# Antibody Fv Variants Against a DUF386 Domain-Containing Protein

The target was a DUF386 domain-containing protein from Ancylomarina; the sequence used may be one domain of it.

Target sequence: MIIDKIENLNIYKNLSDRLAKGIEYINNSDFSKIDLGTYQIEGDDVFAMVQEYNTRKIEDCKLEGHSKYIDIQYLIAGEEHIGLTSKTNQELEVRNDEGDYAFYKGDSTLFKFDQAVFGIFFPDDLHMPCVGLNQISKVRKVVVKVRI

Starting antibody Fv, heavy and light chains, each numbered sequentially from its first residue: VH: EVQLVESGAEVKKPGASVKVSCKASGYTFTTYTIHWVRQAPGQRLEWMGWIEIFKNKIKYSQKFQDRVTITRDTSASTAYMELSSLRSEDTAIYYCARSLGFGSGSSGLSGGGALDYWGQGTLVTVSS VL: QSALTQPASVSGSPGQSITISCTGTSSDGVNIAAVSWFQQHPGKAPKLMLYDGSERASGVSSRFSGSKSGNTASLTISGLQAEDEADYYCSSFDFNLNWVFGGGTKLTVL

The two are predicted to dock like this:
């Protein structure tokens, strides 16, 4: 998993051509002019989701992983905590191959996300987004999906 | 102004097929999912399936999966639902409705239950 | 049979508050925290009132509120008015992205 300052995002373009396209989308987009929804960047290989939601209590959040796509997550507005752990032997709770996600039981370490940082989550990087610790807050987020 | 405009009412005989169209306007068609929901006279709402427009990914209700086909034409901003082997119990109003497109994971499911705009409904009457 | 159970009918007088329940089961995998509520007047398409359990759709009065407790989501209508007389449906989805509607509740304003 990669968590870094947003100013350093361009360093990670060198990991693959598809990641570079996802990173360029984030850099070149004015998210104040982009509505909620799903947007093609390169067919099914690279696409973005612009989402808005309220954070939830940790017991209402799910630890998840993806097998076909890498996530690039950046908070456009608001803040959340994301629980993070490496995939090892966690009990599988739910699998949805069509949606490219699975939910797992397990502990995670909370990391605070806001406009200063981004995350890149690979298939072995389990993450539990949407966590609000002290208060519910509204989050606006872009998630770029990059096919392996 | 978001609109979903469905095709006109249809009268069919048992064993025939019907294809209902749902033309979207006022938003970017590929950024949303289209659901098909029917309602027989005096009955509850019944989900038939959805299509995620940009990926052309489709989920069918188990009840209808053998008889329903959902398609889209992105150049026409139109979704279609075709129901084959019609029976009298298929007499119903057929609605299309939009929701946010689904990504993967729990954050992608937020707002997904918000079927915020509905077509006016298409009455399909199946009689011998 | 529906994985979401609603009462068949509910009634109240103008100015009162009423609550409509929507009960799921944990065995069905239905996300009770993500329940949506729809209002349907006779001959009309359903209208989204609430989503994600408690978020009001655009233009919906603050008289409509949502909550959950355990496996039950609730729609509360305060200050009941004659135009609130309609059918009300709850809806949600499971982790496999199958949608389901409750059986509907007829609200009568006496």
């Amino acid at each position: 998993m990669i968590i870094d300052k947003i100013e350093n995002l361009n360093i990670y373009k060198n990991l693959s051509d598809r990641l570079a396209k996802g990173i360029e989308y984030i850099n070149n987009s004015d998210f104040s002019k982009i509505d909620l929804g799903t947007y093609q960047i390169e067919g099914d290989d690279v696409f973005a989701m612009v989402q808005e939601y309220n954070t939830r209590k940790i017991e209402d959040c799910k630890l998840e992983g993806h097998s076909k796509y890498i996530d690039i997550q950046y908070l456009i507005a608001g803040e959340e905590h994301i629980g993070l752990t490496s995939k090892t032997n966690q009990e599988l709770e739910v699998r949805n191959d069509e949606g490219d996600y699975a939910f797992y039981k397990g502990d995670s370490t909370l990391f605070k996300f806001d406009q200063a940082v981004f995350g890149i989550f690979f298939p072995d990087d389990l993450h539990m987004p949407c966590v609000g610790l002290n208060q519910i807050s509204k989050v606006r987020k872009v998630v770029v999906k990059v096919r392996i | 102004e978001v609109q979903l405009v469905e095709s006109g009412a249809e009268v069919k005989k048992p064993g025939a097929s019907v294809k209902v169209s749902c033309k979207a306007s006022g938003y970017t068609f590929t950024t949303y999912t289209i659901h098909w929901v029917r309602q027989a006279p005096g009955q509850r709402l019944e989900w038939m399936g959805w299509i995620e427009i940009f990926k052309n990914k489709i989920k069918y209700s188990q009840k209808f999966q053998d008889r329903v086909t959902i398609t889209r034409d992105t150049s026409a901003s139109t979704a279609y639902m075709e129901l084959s082997s019609l029976r009298s119990e298929d007499t119903a109003i057929y609605y299309c409705a939009r929701s946010l497109g689904f990504g993967s994971g729990s954050s992608g499911l937020s707002g997904g239950g918000a079927l915020d705009y509905w077509g006016q409904g298409t009455l399909v009457t199946v009689s011998s | 049979q529906s994985a979401l159970t609603q009462p068949a009918s509910v009634s109240g007088s103008p100015g009162q508050s009423i609550t409509i329940s929507c009960t799921g089961t944990s065995s069905d995998g239905v996300n009770i925290a993500a329940v949506s509520w729809f209002q349907q007047h006779p001959g009309k398409a359903p209208k989204l009132m609430l989503y994600d359990g408690s978020e009001r759709a655009s233009g919906v009065s603050s008289r409509f509120s949502g909550s959950k407790s355990g496996n039950t989501a609730s729609l509360t209508i305060s200050g009941l008015q004659a135009e609130d007389e309609a059918d009300y449906y709850c809806s949600s989805f499971d982790f496999n992205l199958n949608w389901v509607f409750g059986g509907g509740t007829k609200l009568t304003v006496l």

Every structure and every binding outcome described here was computed, and none was measured in a laboratory.

## Heavy-chain CDR-H2 and light-chain CDR-L3

The first variant carried F54Y in heavy-chain CDR-H2. The calculation placed it level with the starting design, which remained the working design. Heavy-chain Phe54 lay against target Thr38, Gln40 and Phe47, and Tyr54 met the same three residues. Elsewhere, light-chain Leu97 gained contact with target Tyr101, while heavy-chain Ser107 lost its contact with target Tyr53. The likely reason for the even result is that both side chains are aromatic and similar in size.

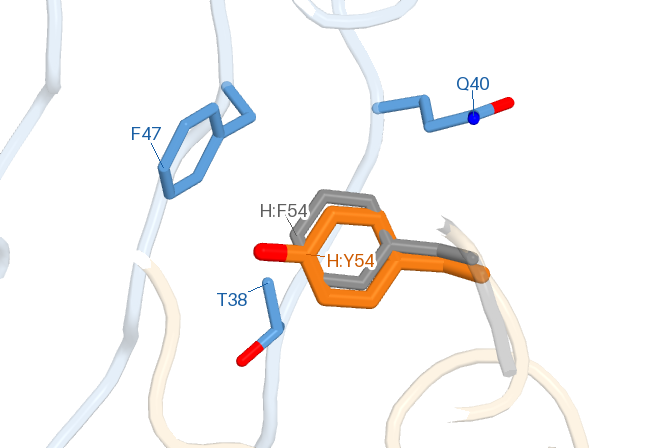
Close-up of heavy-chain F54Y with target Thr38, Gln40 and Phe47; the old side chain is gray, the new one orange and the target residues blue. Throughout, dashed lines are the polar contacts of just the one model drawn; the text goes by what most predictions agree on, which may be fewer bonds.

The next variant was L97I in light-chain CDR-L3. Predicted affinity was essentially unchanged, and the working design stayed as it was. Leu97 had only slight contact with target Asn96 and Tyr101, and Ile97 had the same. Heavy-chain Thr31 lost its contact with target Gly37, though this did not shift the ranking. Leucine and isoleucine are equally greasy and equal in size, which probably explains why the exchange mattered so little.

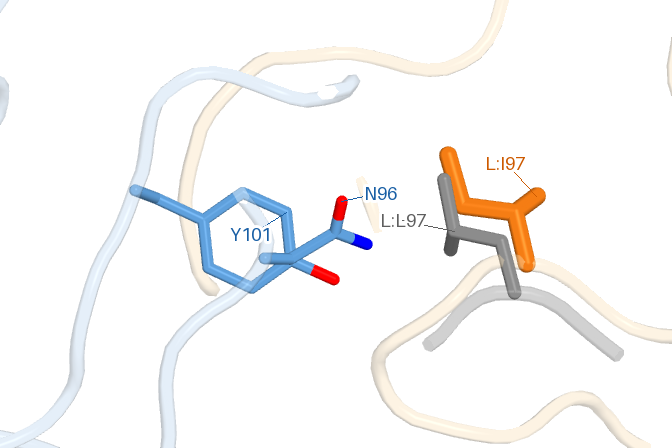
Close-up of light-chain L97I with target Asn96 and Tyr101.

Heavy-chain position 54 was then changed again, this time by F54D. The replacement was strongly disfavored by the calculation, and the working design was kept. In place of an aromatic ring resting on target Thr38, Gln40 and Phe47, the variant offered a small, negatively charged side chain, and the model could not place it with confidence. A plausible reason is that a charged group cannot replace the hydrophobic contact with Phe47, whereas the tyrosine tried earlier could.

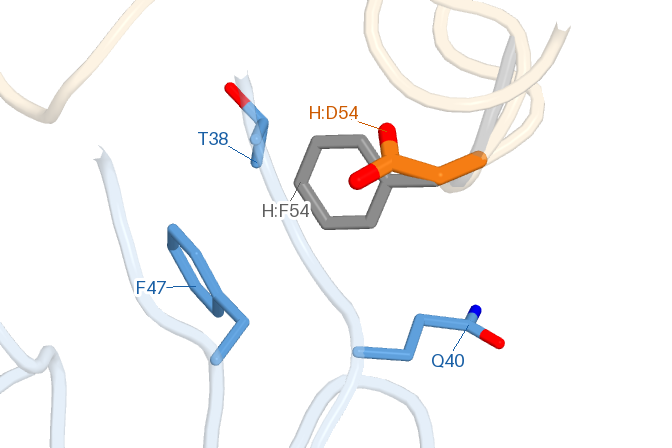
Close-up of heavy-chain F54D, laid onto the earlier design's pose, with target Thr38, Gln40 and Phe47.

One residue along in CDR-H2, the next variant was heavy-chain K55F. It ranked about equal to the working design, which did not change. Lys55 had lain against target Phe47; Phe55 kept that contact and added target Asp44. In CDR-H3, the backbones of heavy-chain Gly105 and target Gly99 gained a hydrogen bond, and the backbone of Leu109 gained one to target Arg56. Against this, Ser104 lost its side-chain hydrogen bond to target Lys145, and Ser107 lost contact with target Tyr53. These gains and losses may have offset one another.

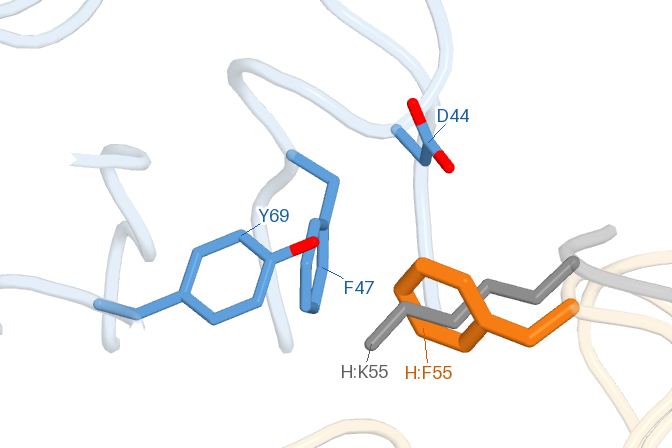
Close-up of heavy-chain K55F with target Asp44, Phe47 and Tyr69.

## Heavy-chain CDR-H3 and nearby loops

In CDR-H3, the next variant was heavy-chain S107T. The calculation saw no real difference, so the working design stood. Ser107 had touched target Tyr53, while Thr107 touched target Pro129 instead. Both are small, uncharged, polar side chains, and one modest contact seems to have been exchanged for another.

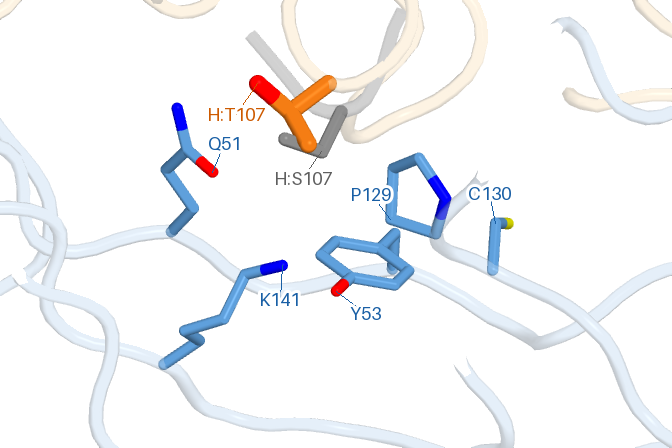
Close-up of heavy-chain S107T with target Gln51, Tyr53, Pro129, Cys130 and Lys141.

The next variant combined four heavy-chain replacements, T30S/G105L/S107D/G108A, the first in CDR-H1 and the others in CDR-H3. Predicted affinity fell, and the working design was retained. Before the change, Ser107 lay against target Tyr53. The other three positions had only light contact: Thr30 with target Thr38, Gly105 with Glu64, His66 and Tyr101, and Gly108 with Gln51. None of the new side chains was placed confidently. Because the four came together, the loss cannot be assigned to any one of them.

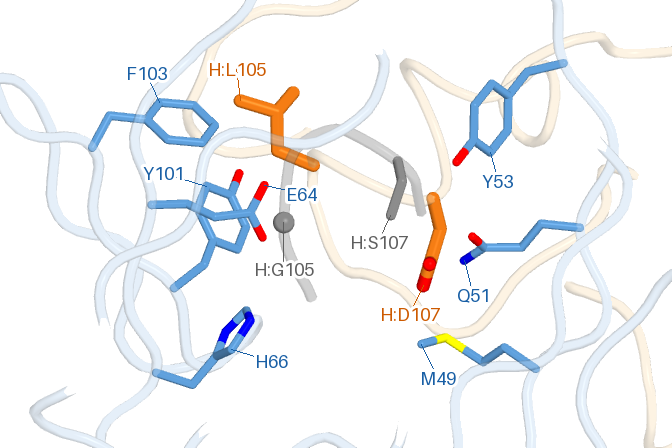
Close-up of heavy-chain S107D and G105L, laid onto the earlier design's pose, with target Met49, Gln51, Tyr53, Glu64, His66, Tyr101 and Phe103.

Another heavy-chain combination followed, K55E/L100F/G103N/S104T, with one replacement in CDR-H2 and three in CDR-H3. It was disfavored by the calculation, leaving the working design in place. Lys55 had met target Phe47, Leu100 had met target Leu36, and Gly103 had come close to Met49. Ser104 had lain against target His66 and formed hydrogen bonds to His66 and Lys145. The model gave no reliable position for any of the four new side chains, so which of them did the harm remains open.

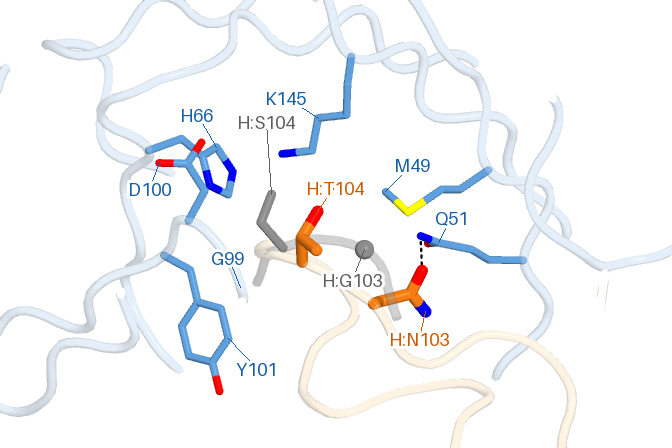
Close-up of heavy-chain S104T and G103N with target Met49, Gln51, His66, Gly99, Asp100, Tyr101 and Lys145.

## CDR-H2 with further CDR positions

Heavy-chain position 55 was next tested alone as K55Y. Predicted affinity fell sharply, and the working design was unchanged. Lys55 had rested on target Phe47, but the placement of Tyr55 was too uncertain to read any contact from it. The result is hard to explain, since phenylalanine at the same position had been tolerated and differs from tyrosine only by a hydroxyl group.

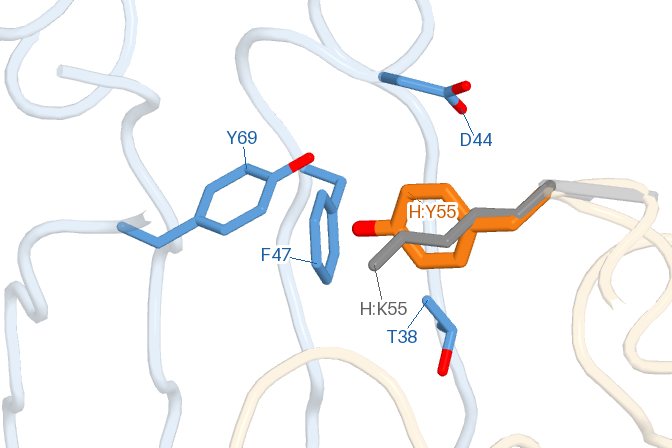
Close-up of heavy-chain K55Y, laid onto the earlier design's pose, with target Thr38, Asp44, Phe47 and Tyr69.

The next variant joined heavy-chain T31F/K59H/S104V to light-chain F95I, spanning CDR-H1, CDR-H2, CDR-H3 and CDR-L3. The calculation disfavored it strongly, and the working design was kept. Three of the original residues were well engaged. Thr31 lay against target Gly37, Thr38 and Tyr39 and shared a backbone hydrogen bond with Thr38. Ser104 made hydrogen bonds to target His66 and Lys145. Light-chain Phe95 rested on target Lys62, Val94 and Phe103, and its backbone bonded to Asn96 and Tyr101. Lys59 only grazed target Glu98. No replacement had a confident placement, and the separate effects cannot be told apart.

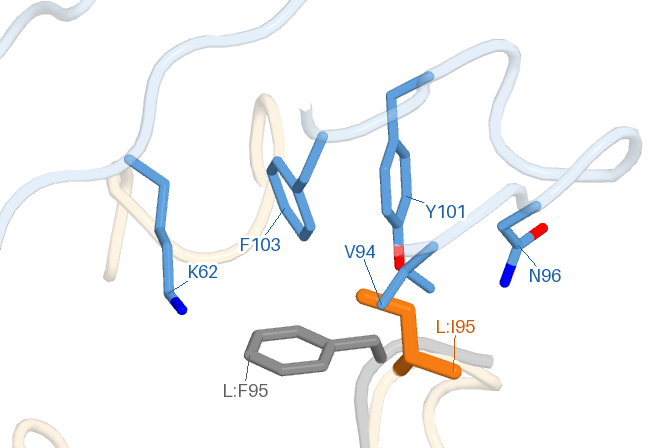
Close-up of light-chain F95I with target Lys62, Val94, Asn96, Tyr101 and Phe103.

Four heavy-chain replacements then came together as K55S/S104G/S106A/S107K, the first in CDR-H2 and the rest in CDR-H3. Predicted affinity dropped, so the working design remained. Ser55 and Lys107 held no lasting contact with the target, where Lys55 had met Phe47 and Ser107 had met Tyr53. Gly104 kept only faint contact with target His66, Gly99 and Asp100, without the hydrogen bonds of Ser104. Ala106 stayed near target Glu64 but lost both the side-chain and the backbone hydrogen bonds of Ser106. The combined loss of contacts fits the lower ranking, though the share of each replacement is unknown.

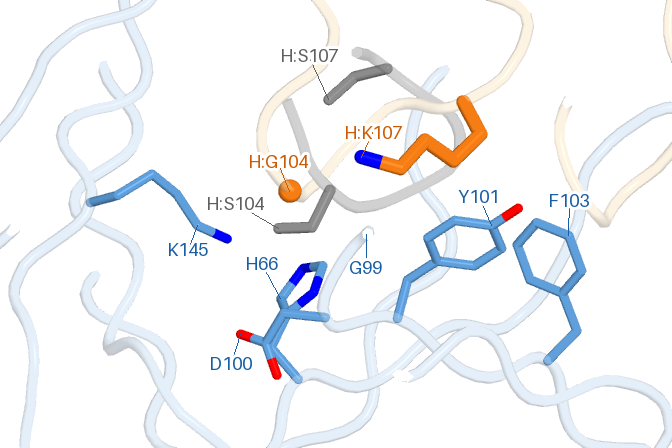
Close-up of heavy-chain S107K and S104G, with the old binder laid onto the new pose, and target His66, Gly99, Asp100, Tyr101, Phe103 and Lys145.

## The middle of heavy-chain CDR-H3

Position 107 was revisited with heavy-chain S107I. Predicted affinity held steady, and the working design was not replaced. Ser107 had touched target Tyr53, and Ile107 kept no lasting contact with the target. That the ranking survived suggests that the Tyr53 contact contributed little at this position.

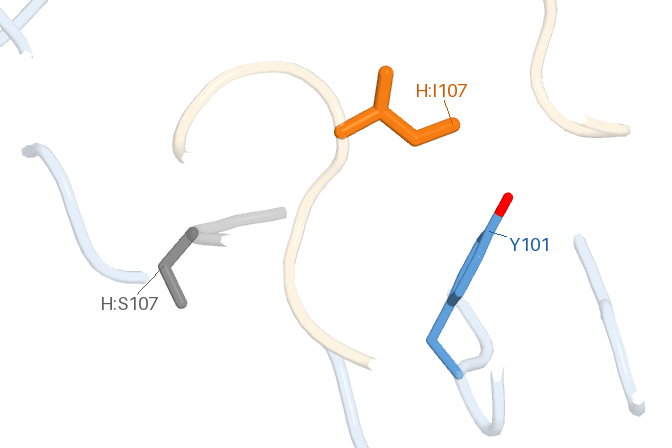
Close-up of heavy-chain S107I, with the old binder laid onto the new pose, and target Tyr101.

The next variant was heavy-chain G105I. It came out on a par with the working design, which stayed. Gly105 had only brushed target Glu64, His66 and Tyr101; Ile105 lay firmly against Tyr101. In exchange, Ser104 lost its side-chain hydrogen bond to target Lys145, and the backbone of Ser106 lost its bond to Glu64. The added hydrophobic contact may have roughly paid for the lost polar ones.

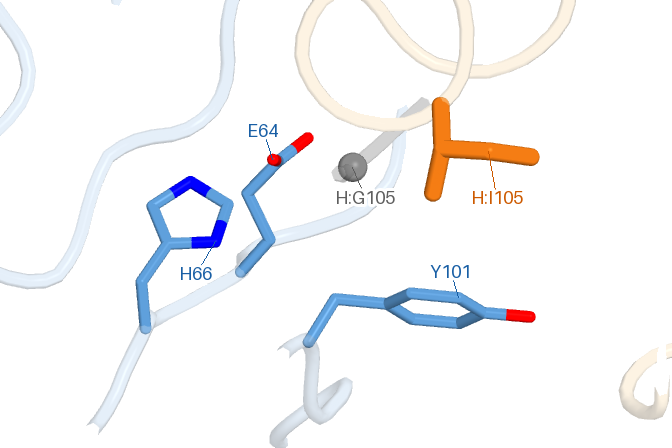
Close-up of heavy-chain G105I with target Glu64, His66 and Tyr101.

Between those two positions, the next variant was heavy-chain S106G. It was strongly favored by the calculation and became the new working design. Ser106 had bonded to target Glu64 through both its backbone and its side chain. Gly106 gave up the side-chain bond, kept the backbone one and added a backbone hydrogen bond to target Gln73. Neighboring Ser104 exchanged its side-chain bond to target Lys145 for backbone bonds to His66 and Lys145, and also lay against Lys145. Glycine, having no side chain, probably let this stretch of the loop settle closer to the target.

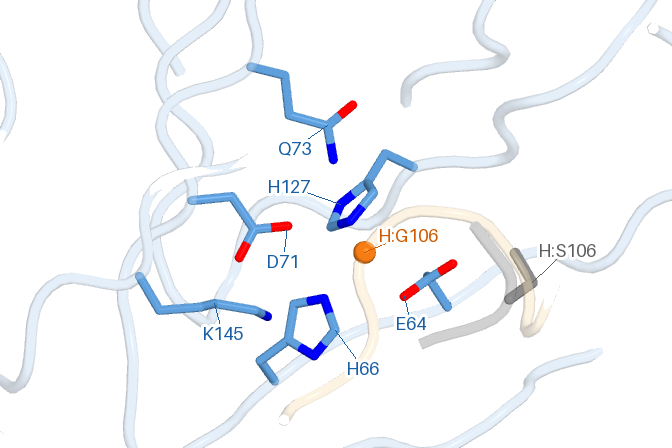
Close-up of heavy-chain S106G, with the old binder laid onto the new pose, and target Glu64, His66, Asp71, Gln73, His127 and Lys145.

## CDR loops of both chains

Built on S106G, the next variant combined heavy-chain Y32H/G111A with light-chain N31D/D94N. Predicted affinity rose again, and this variant became the working design. In CDR-L1, Asn31 had only grazed target Arg56, while Asp31 formed a salt bridge with it. In CDR-H3, Ala111 lay against target Tyr53, where Gly111 had made slight contact with Glu52 and Tyr53. His32 in CDR-H1 touched target Leu36 as lightly as Tyr32 had, and position 94 in CDR-L3 had no lasting contact before or after. Heavy-chain Lys59 gained a salt bridge with target Glu98, and light-chain Phe95 gained a backbone bond to Asn96. The backbone bonds of heavy-chain Ser104 to His66 and Lys145, and of Gly105 to Lys145, were lost. Pairing opposite charges at Arg56 is a likely contributor, but the four replacements were not tested apart.

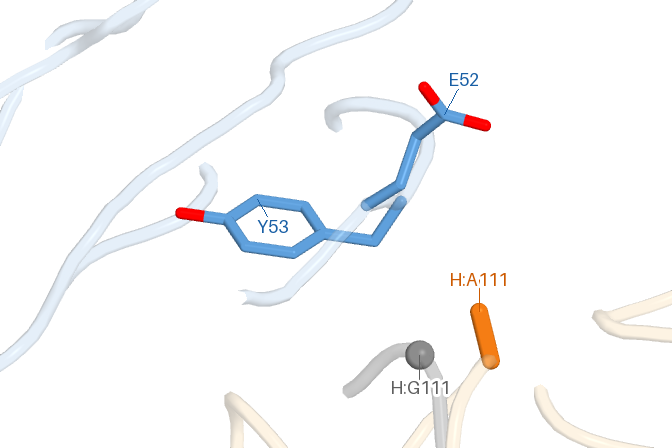
Close-up of heavy-chain G111A with target Glu52 and Tyr53.

## The best design

The best design overall was this last variant, which carried S106G, Y32H and G111A in the heavy chain and N31D and D94N in the light chain. The calculation favored it strongly over the starting design.

Final antibody Fv, heavy and light chains: VH: EVQLVESGAEVKKPGASVKVSCKASGYTFTTHTIHWVRQAPGQRLEWMGWIEIFKNKIKYSQKFQDRVTITRDTSASTAYMELSSLRSEDTAIYYCARSLGFGSGGSGLSAGGALDYWGQGTLVTVSS VL: QSALTQPASVSGSPGQSITISCTGTSSDGVDIAAVSWFQQHPGKAPKLMLYDGSERASGVSSRFSGSKSGNTASLTISGLQAEDEADYYCSSFNFNLNWVFGGGTKLTVL

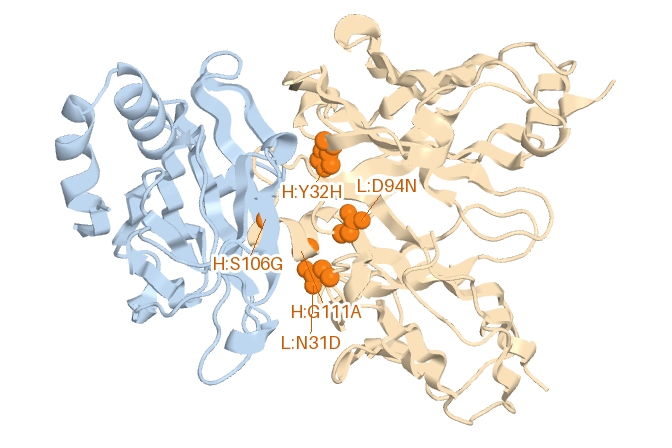
The whole final complex, with the target pale blue, the binder pale orange and the side chains that differ from the start shown as orange spheres.

## What this target wants from a binder

The predictions favored an aromatic residue at heavy-chain position 54, against target Thr38, Gln40 and Phe47. Phenylalanine and tyrosine served equally, and aspartate should be avoided. At position 55, lysine and phenylalanine were equivalent and tyrosine was poor, so aromaticity alone is no guide there; serine and glutamate appeared only in losing combinations.

In CDR-H3, glycine at position 106 was the clearest single gain. Position 107 accepted serine, threonine or isoleucine, and position 105 accepted glycine or isoleucine. Aspartate or lysine at 107 and leucine at 105 occurred only in losing combinations, which calls for caution rather than a verdict. The same holds for replacing Ser104, Leu100 or Thr31.

Charge pairing marked much of the rest of the final interface. Heavy-chain Lys57 and Lys59 met target Glu98, light-chain Asp31 and Asp52 met Arg56, light-chain Glu55 met Lys138, and light-chain Lys68 met Asp60. Keeping these charges matched is a sensible default, though most were never tested alone. Light-chain Phe95 filled a mostly hydrophobic role against target Lys62, Val94 and Phe103, and isoleucine there appeared only in a strongly disfavored combination. Light-chain position 97 accepted leucine or isoleucine.